Mutating a minibinder against dTDP-4-dehydrorhamnose 3,5-epimerase

The binder covers a patch of loops and a short stretch of strand on a bacterial dTDP-4-dehydrorhamnose 3,5-epimerase. This surface mixes hydrophobic side chains, aspartates and exposed backbone, and the 66-residue binder lays two helices across it.

Target sequence: MEKKTFHYTATPLAIPDVVMLTPRIWPDDRGFFMENYTKKEFEELGLGVEFVQDNTVRSTKGILRGMHATKSPHTQVKLVRCLEGEIFDVAVDARKNSPTYGQWVGAHLTAEGMEMLYVPAGFLHGYQVLSDKSLVHYKQSDYYFPDLDLGMRYDDPLVGIDWPLKEAIVNERDKTWPDFGAIDYGF

Starting binder: MSRESRRSAAERLRRFLRRLLNILIRLAIYFRKKSDSGSKKTKKILIFLIRIVRKALREVEKIEAQ

Here is the predicted structure of the unmutated complex.
């Protein structure tokens, strides 16, 4: 069920723990203003966490980053947006006892709409760049702990993510993740 | 069938397909961990069924969103 605050409309996806945020944008003849993240309002929406690190990622068309999570006790919530271009942003439910374990949802995040995707802890996350250039910004709720990195291969046929571009450009680490469910994610 | 009646039927079918998909995924993971030829064949059949169910689910979700 859709919820609103003054600056945000929160729309759950088909796996409702994953939430699309559409911000209120204030245009004028110079451009626009928007609040990227307003903690009080996210708390009102039931999406309150402590975000401790923000990241910026530049990528080009076809680049695919994922699928990633971080093992307990340093699980991460992510708030993902596309500041330039367009991405297809995907969350895979890795919570062992979930009724949607191994299922996925995705959303198009665009610079035009300034949409954000709230990806809870217990989900594997990744995206594919659809535009010639992209600038992705995301907040995360814990720091980087490389010994706790988790992943699944982006093209696991069991999970069956419908990536919009057939040809994915993936780095070496992301090529070598195991199949979904091959390891205990601990969620 | 009215627009609202189609949405209600689509919602019920979506819930069923999501449950079926959950069962198939868990079975496929179980058989993925086994190495005998029967388990490998069963895994391939399950992945094929998962693909069919996922396609049906996408079509149902389109109807529900109208």

All structures and outcomes here come from computation, not measurement. Each round mutates the reference, meaning the best binder so far.

Q: In round 1, does p.Arg26Ser with p.Arg32His strengthen the binder's hold on the target?

A: No, predicted binding gets far weaker. On the binder's first helix, Arg26 hydrogen-bonds to the backbone of target Lys96 and Ser98 and rests against Tyr101; serine makes no lasting contact. Binder Arg32 forms salt bridges with target Asp156 and Asp179, touches Leu158 and bonds to the Phe180 backbone, whereas the shorter, mostly neutral histidine reaches only Asp179. Either loss could matter.

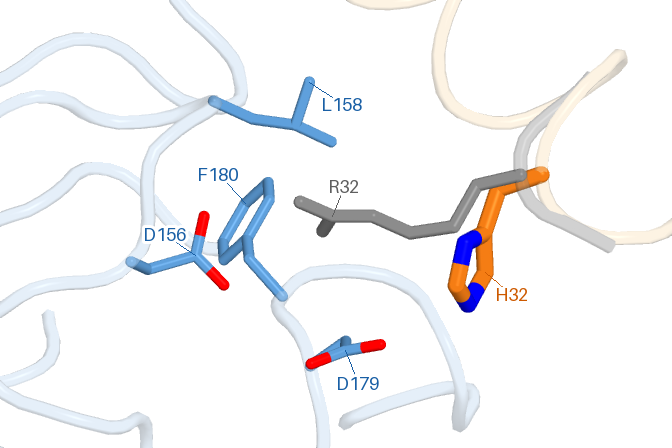
The p.Arg32His site, with the old side chain gray, the new one orange, and target Asp156, Leu158, Asp179 and Phe180 blue. Each close-up shows one of several predicted models, with close polar atoms joined by dashes; the text counts only contacts that most of the models share.

Q: What verdict describes the predicted binding consequence of round 2, p.Arg18Lys with p.Arg32Lys?

A: Decline, and a large one. On the first helix, Lys18 gives up arginine's side-chain hydrogen bond to target Gln103 and finds the Ala14 backbone. Binder Lys32 still pairs with target Asp179 but loses Asp156, Leu158 and Phe180. Both mutations preserve charge, so charge alone seems insufficient.

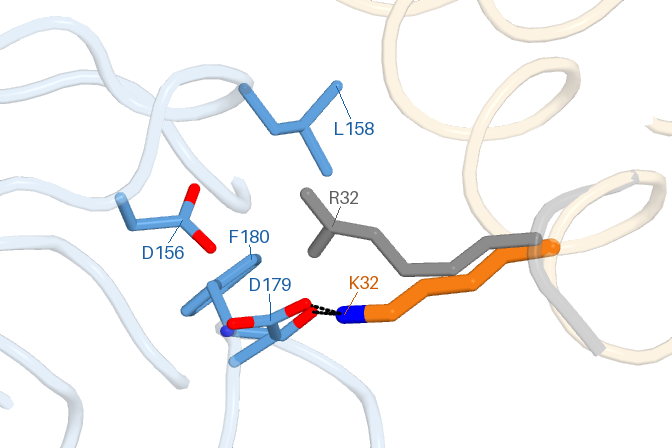
The p.Arg32Lys site with target Asp156, Leu158, Asp179 and Phe180.

Q: If I introduce p.Arg18Tyr in round 3, does binding go down?

A: No, it is predicted to hold steady, and the reference stays. Tyrosine lies against target Gln103 in place of arginine's hydrogen bonds, suggesting that those bonds are dispensable or that ring packing compensates.

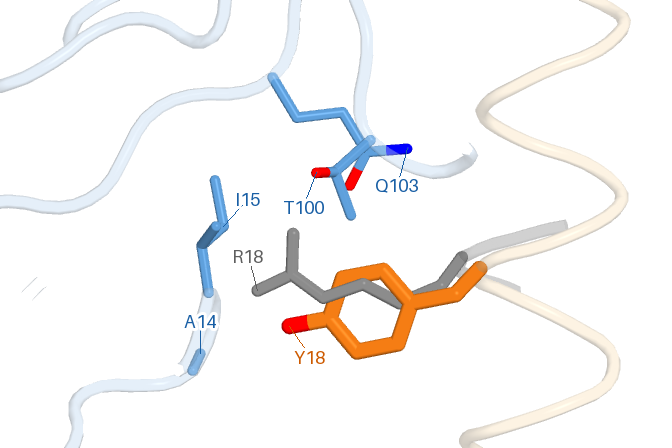
The p.Arg18Tyr site with target Ala14, Ile15, Thr100 and Gln103.

Q: Is binding gained or reduced in round 4, with p.Ile25Val and p.Arg32His?

A: Reduced, by prediction. Ile25, on the first helix, sits against target Gly102 and Leu158, which the smaller valine only grazes. Binder His32 again contacts just target Asp179. The two effects cannot be separated.

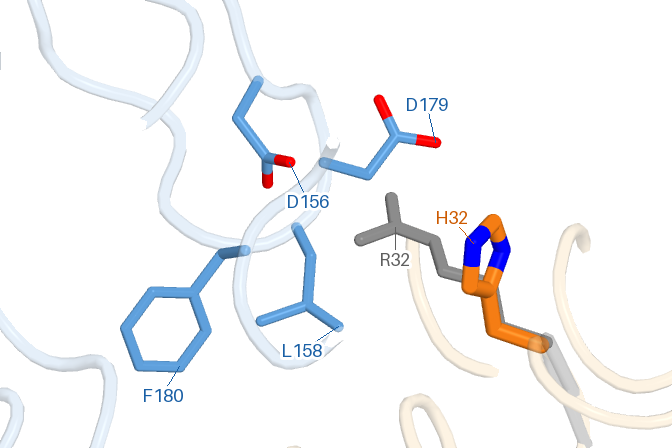
The p.Arg32His site with target Asp156, Leu158, Asp179 and Phe180.

Q: Would the binder bind better or worse after p.Arg54Asn in round 5?

A: Better, as modelled, and Asn54 enters the reference. On the second helix, Arg54 hydrogen-bonds to the backbone of target Leu158 and Val159. Asparagine keeps only the Val159 bond, but binder Ile25 now meets target Gln103, and binder Ile50 meets target Leu158. A compact polar side chain may let the helices settle more snugly.

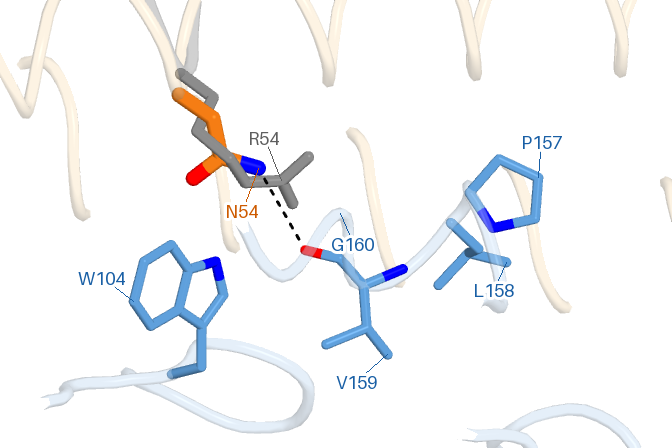
The p.Arg54Asn site with target Trp104, Pro157, Leu158, Val159 and Gly160.

Q: Would one expect round 6, p.Leu21Asn with p.Arg32Lys, to bind less well than the reference?

A: Yes, much weaker binding is expected. Leu21, on the first helix, leans on target Gln103, which the polar asparagine scarcely reaches. Binder Lys32 retains only target Asp179. Nearby, binder Ile25 loses target Gln103 and Leu158, and binder Ile29 loses target Tyr101.

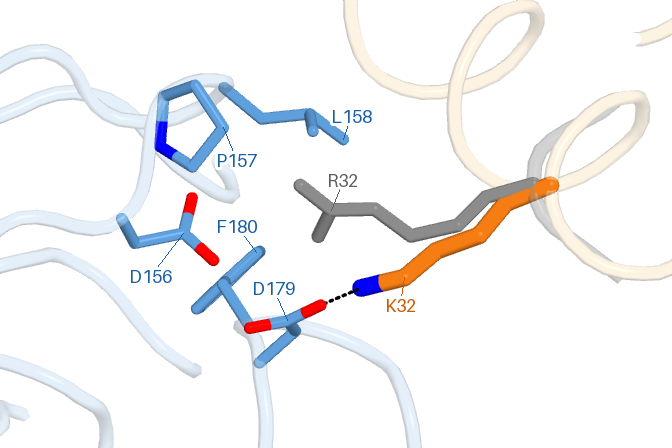
The p.Arg32Lys site with target Asp156, Pro157, Leu158, Asp179 and Phe180.

Q: In round 7, does p.Asn54Lys tighten the binder's hold?

A: No, computed binding gets weaker. Lysine keeps the bond to the target's Val159 backbone, yet binder Ile29 and Ile50 leave target Leu158, and binder Arg18 loses its backbone hydrogen bond to target Gln103. A long, positive side chain here may disturb how the helices sit.

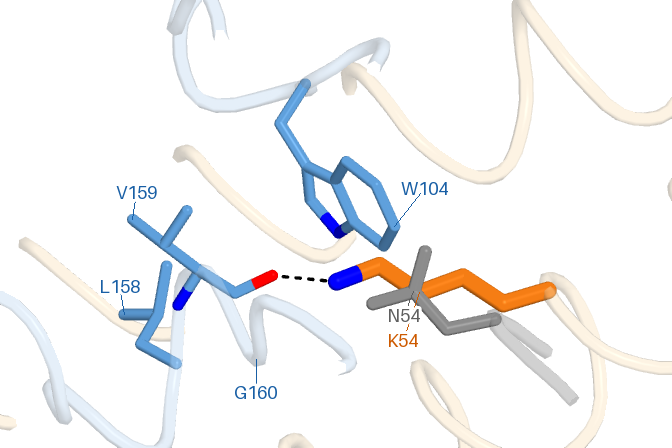
The p.Asn54Lys site with target Trp104, Leu158, Val159 and Gly160.

Q: What is the predicted effect on binding of p.Arg32Lys alone in round 8?

A: Decline. Lysine holds target Asp179 but releases Asp156, Leu158 and Phe180, probably because its amine cannot span partners as arginine's broad guanidinium group does. Neighboring packing loosens as in round 6. The drop there is larger, which suggests that p.Leu21Asn carries its own cost.

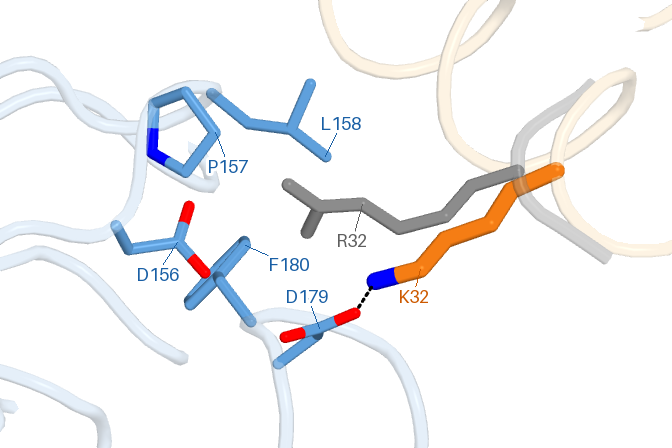
The p.Arg32Lys site with target Asp156, Pro157, Leu158, Asp179 and Phe180.

Q: If I introduce p.Ala28Gly and p.Ile29Leu in round 9, does binding drop?

A: No, it holds about steady in the prediction, and the reference is unchanged. On the first helix, Gly28 lacks the methyl group that rests on target Leu158, while binder Leu29 covers target Tyr101, Leu158 and Phe180 as isoleucine does. Binder Ile25 loses target Leu158 and binder Glu61 gains target Ala14, so small effects may cancel.

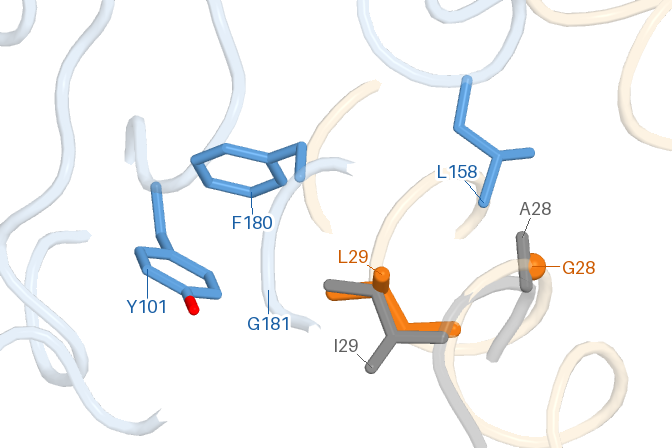
The p.Ala28Gly and p.Ile29Leu sites with target Tyr101, Leu158, Phe180 and Gly181.

Q: Is binding gained or reduced with p.Leu21Phe in round 10?

A: Greatly reduced, as computed. The ring touches target Gly102 as well as Gln103, but contacts shift across the interface. Although some new ones form, binder Ile25, Ile29 and Ile47 lose target Gln103, Leu158 and Pro157, respectively. The extra bulk plausibly pushes the binder out of its fit.

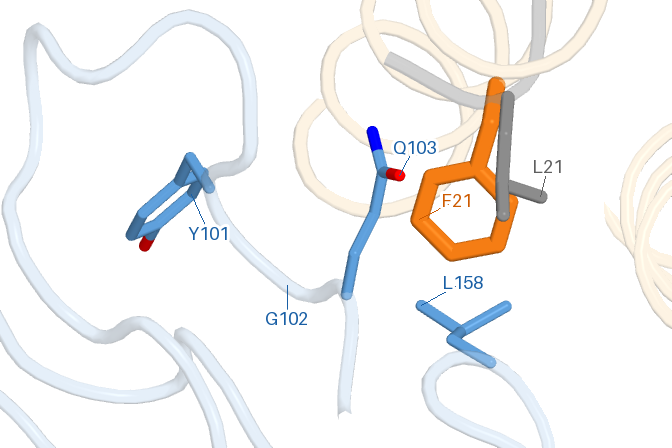
The p.Leu21Phe site with target Tyr101, Gly102, Gln103 and Leu158.

Q: Would binding be better or worse after p.Leu21Val in round 11?

A: Worse, according to the prediction. Valine still touches target Gln103, but binder Ile25 no longer does, and binder Ile29 and Ile50 lose target Leu158. With both larger and smaller replacements faring worse, leucine's size and shape appear to suit this spot.

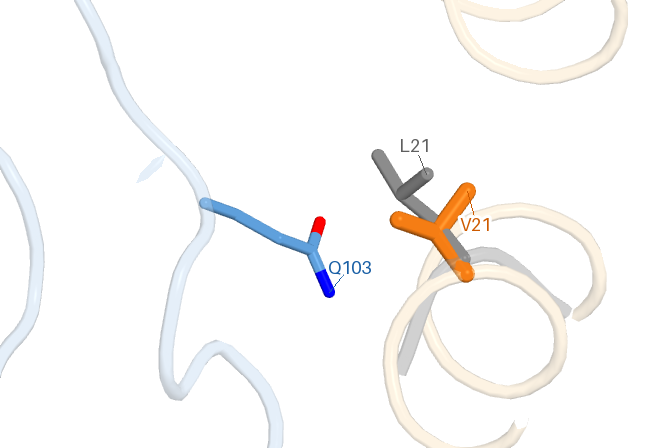
The p.Leu21Val site with target Gln103.

Q: Would one expect round 12, p.Ile23Pro with p.Ile29Leu, to bind less well than the reference?

A: No, better binding is expected, and both mutations join Asn54 in the reference. Binder position 23 has no stable target contact before or after, and Leu29 keeps isoleucine's partners. Elsewhere, binder Arg14 and Arg18 now lie against target Ala14, and Arg18 bonds to the target's Trp104 backbone. Proline can bend a helix and might reposition this end of the first one, but neither mutation is tested alone.

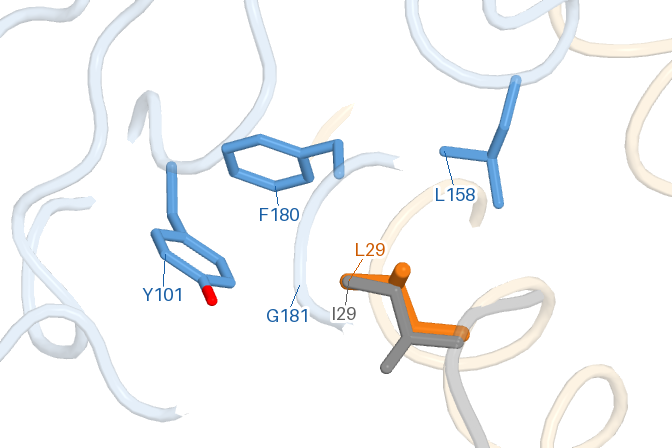
The p.Ile29Leu site with target Tyr101, Leu158, Phe180 and Gly181.

Q: In round 13, does p.Ser2Thr with p.Asn54Lys strengthen binding?

A: No, modelled binding weakens. Binder position 2, in a loop, has no persistent target contact either way. Binder Asn54 now only brushes the target, whereas lysine bonds to its Val159 backbone. Binder Arg58 trades target Trp104 for a salt bridge with Asp162, and binder Arg14 and Arg18 lose target Ala14 and Trp104, respectively. Round 7 makes lysine the likelier cause.

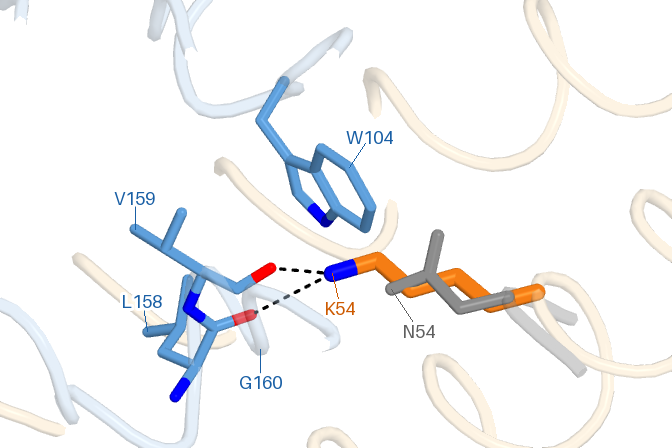
The p.Asn54Lys site with target Trp104, Leu158, Val159 and Gly160.

Q: What verdict sums up the predicted binding change in round 14, p.Asn54Lys with p.Arg58Lys?

A: Decline. Lys54 again bonds to the target's Val159 backbone, and Lys58, a turn along the second helix, pairs with target Asp162 instead of resting on Trp104. Binder Arg14 and Arg18 both lose target Ala14. The new polar contacts apparently fail to repay the lost packing, though the share due to Lys58 is unknown.

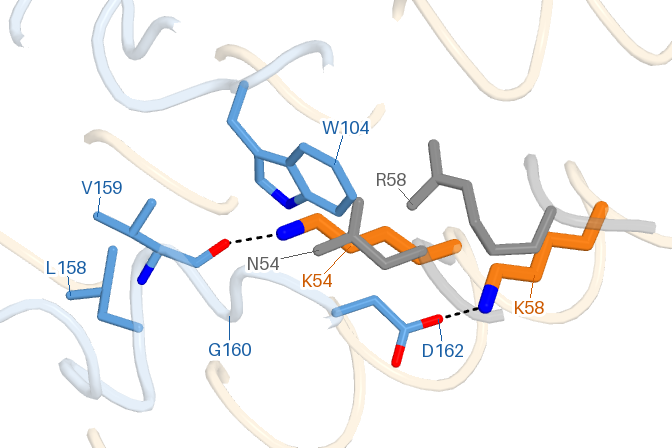
The p.Asn54Lys and p.Arg58Lys sites with target Trp104, Leu158, Val159, Gly160 and Asp162.

Q: If I introduce p.Leu20Ile in round 15, does binding go down?

A: No, it is predicted to stay about level, and the mutation is not kept. Neither of these similar hydrophobic side chains consistently reaches the target from this first-helix position.

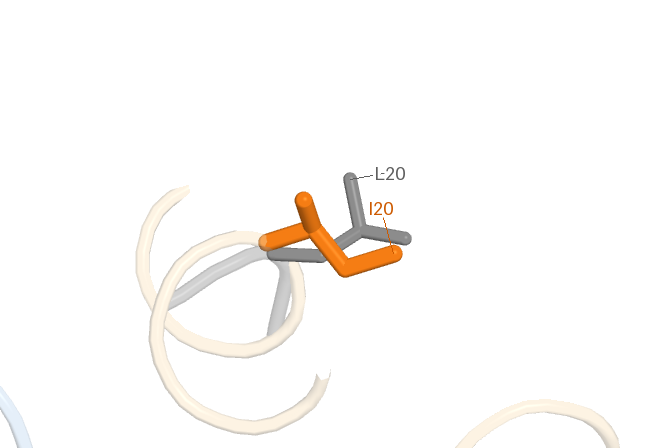
The p.Leu20Ile site, with no target residue near enough to draw.

The best design overall comes from round 12. It carries p.Ile23Pro, p.Ile29Leu and p.Arg54Asn, has a confidently modelled interface, and is predicted to bind better than the start.

Final binder: MSRESRRSAAERLRRFLRRLLNPLIRLALYFRKKSDSGSKKTKKILIFLIRIVNKALREVEKIEAQ

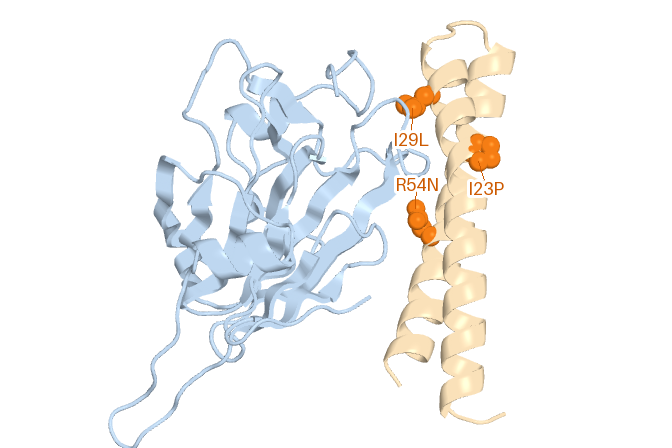
The whole final complex, with the target pale blue, the binder pale orange, and side chains that differ from the start as orange spheres.

Against this target, the predictions favor arginine at binder position 32, spanning target Asp156, Asp179 and the Phe180 backbone, and leucine at binder position 21, against target Gln103. They favor hydrophobic cover for target Leu158, supplied by binder Ile25, Ala28, Leu29 and Ile47. The best design also keeps Arg26 against target Tyr101 and Arg58 on target Trp104, though neither is tested alone. Binder position 18 tolerates tyrosine in the starting design.

The predictions also prefer compact asparagine at binder position 54, and Pro23 and Leu29 as a pair. They argue against lysine or arginine at 54, phenylalanine, valine and probably asparagine at 21, and lysine and probably histidine at 32. An added hydrogen bond or salt bridge appears to be a poor trade here when packing elsewhere is lost.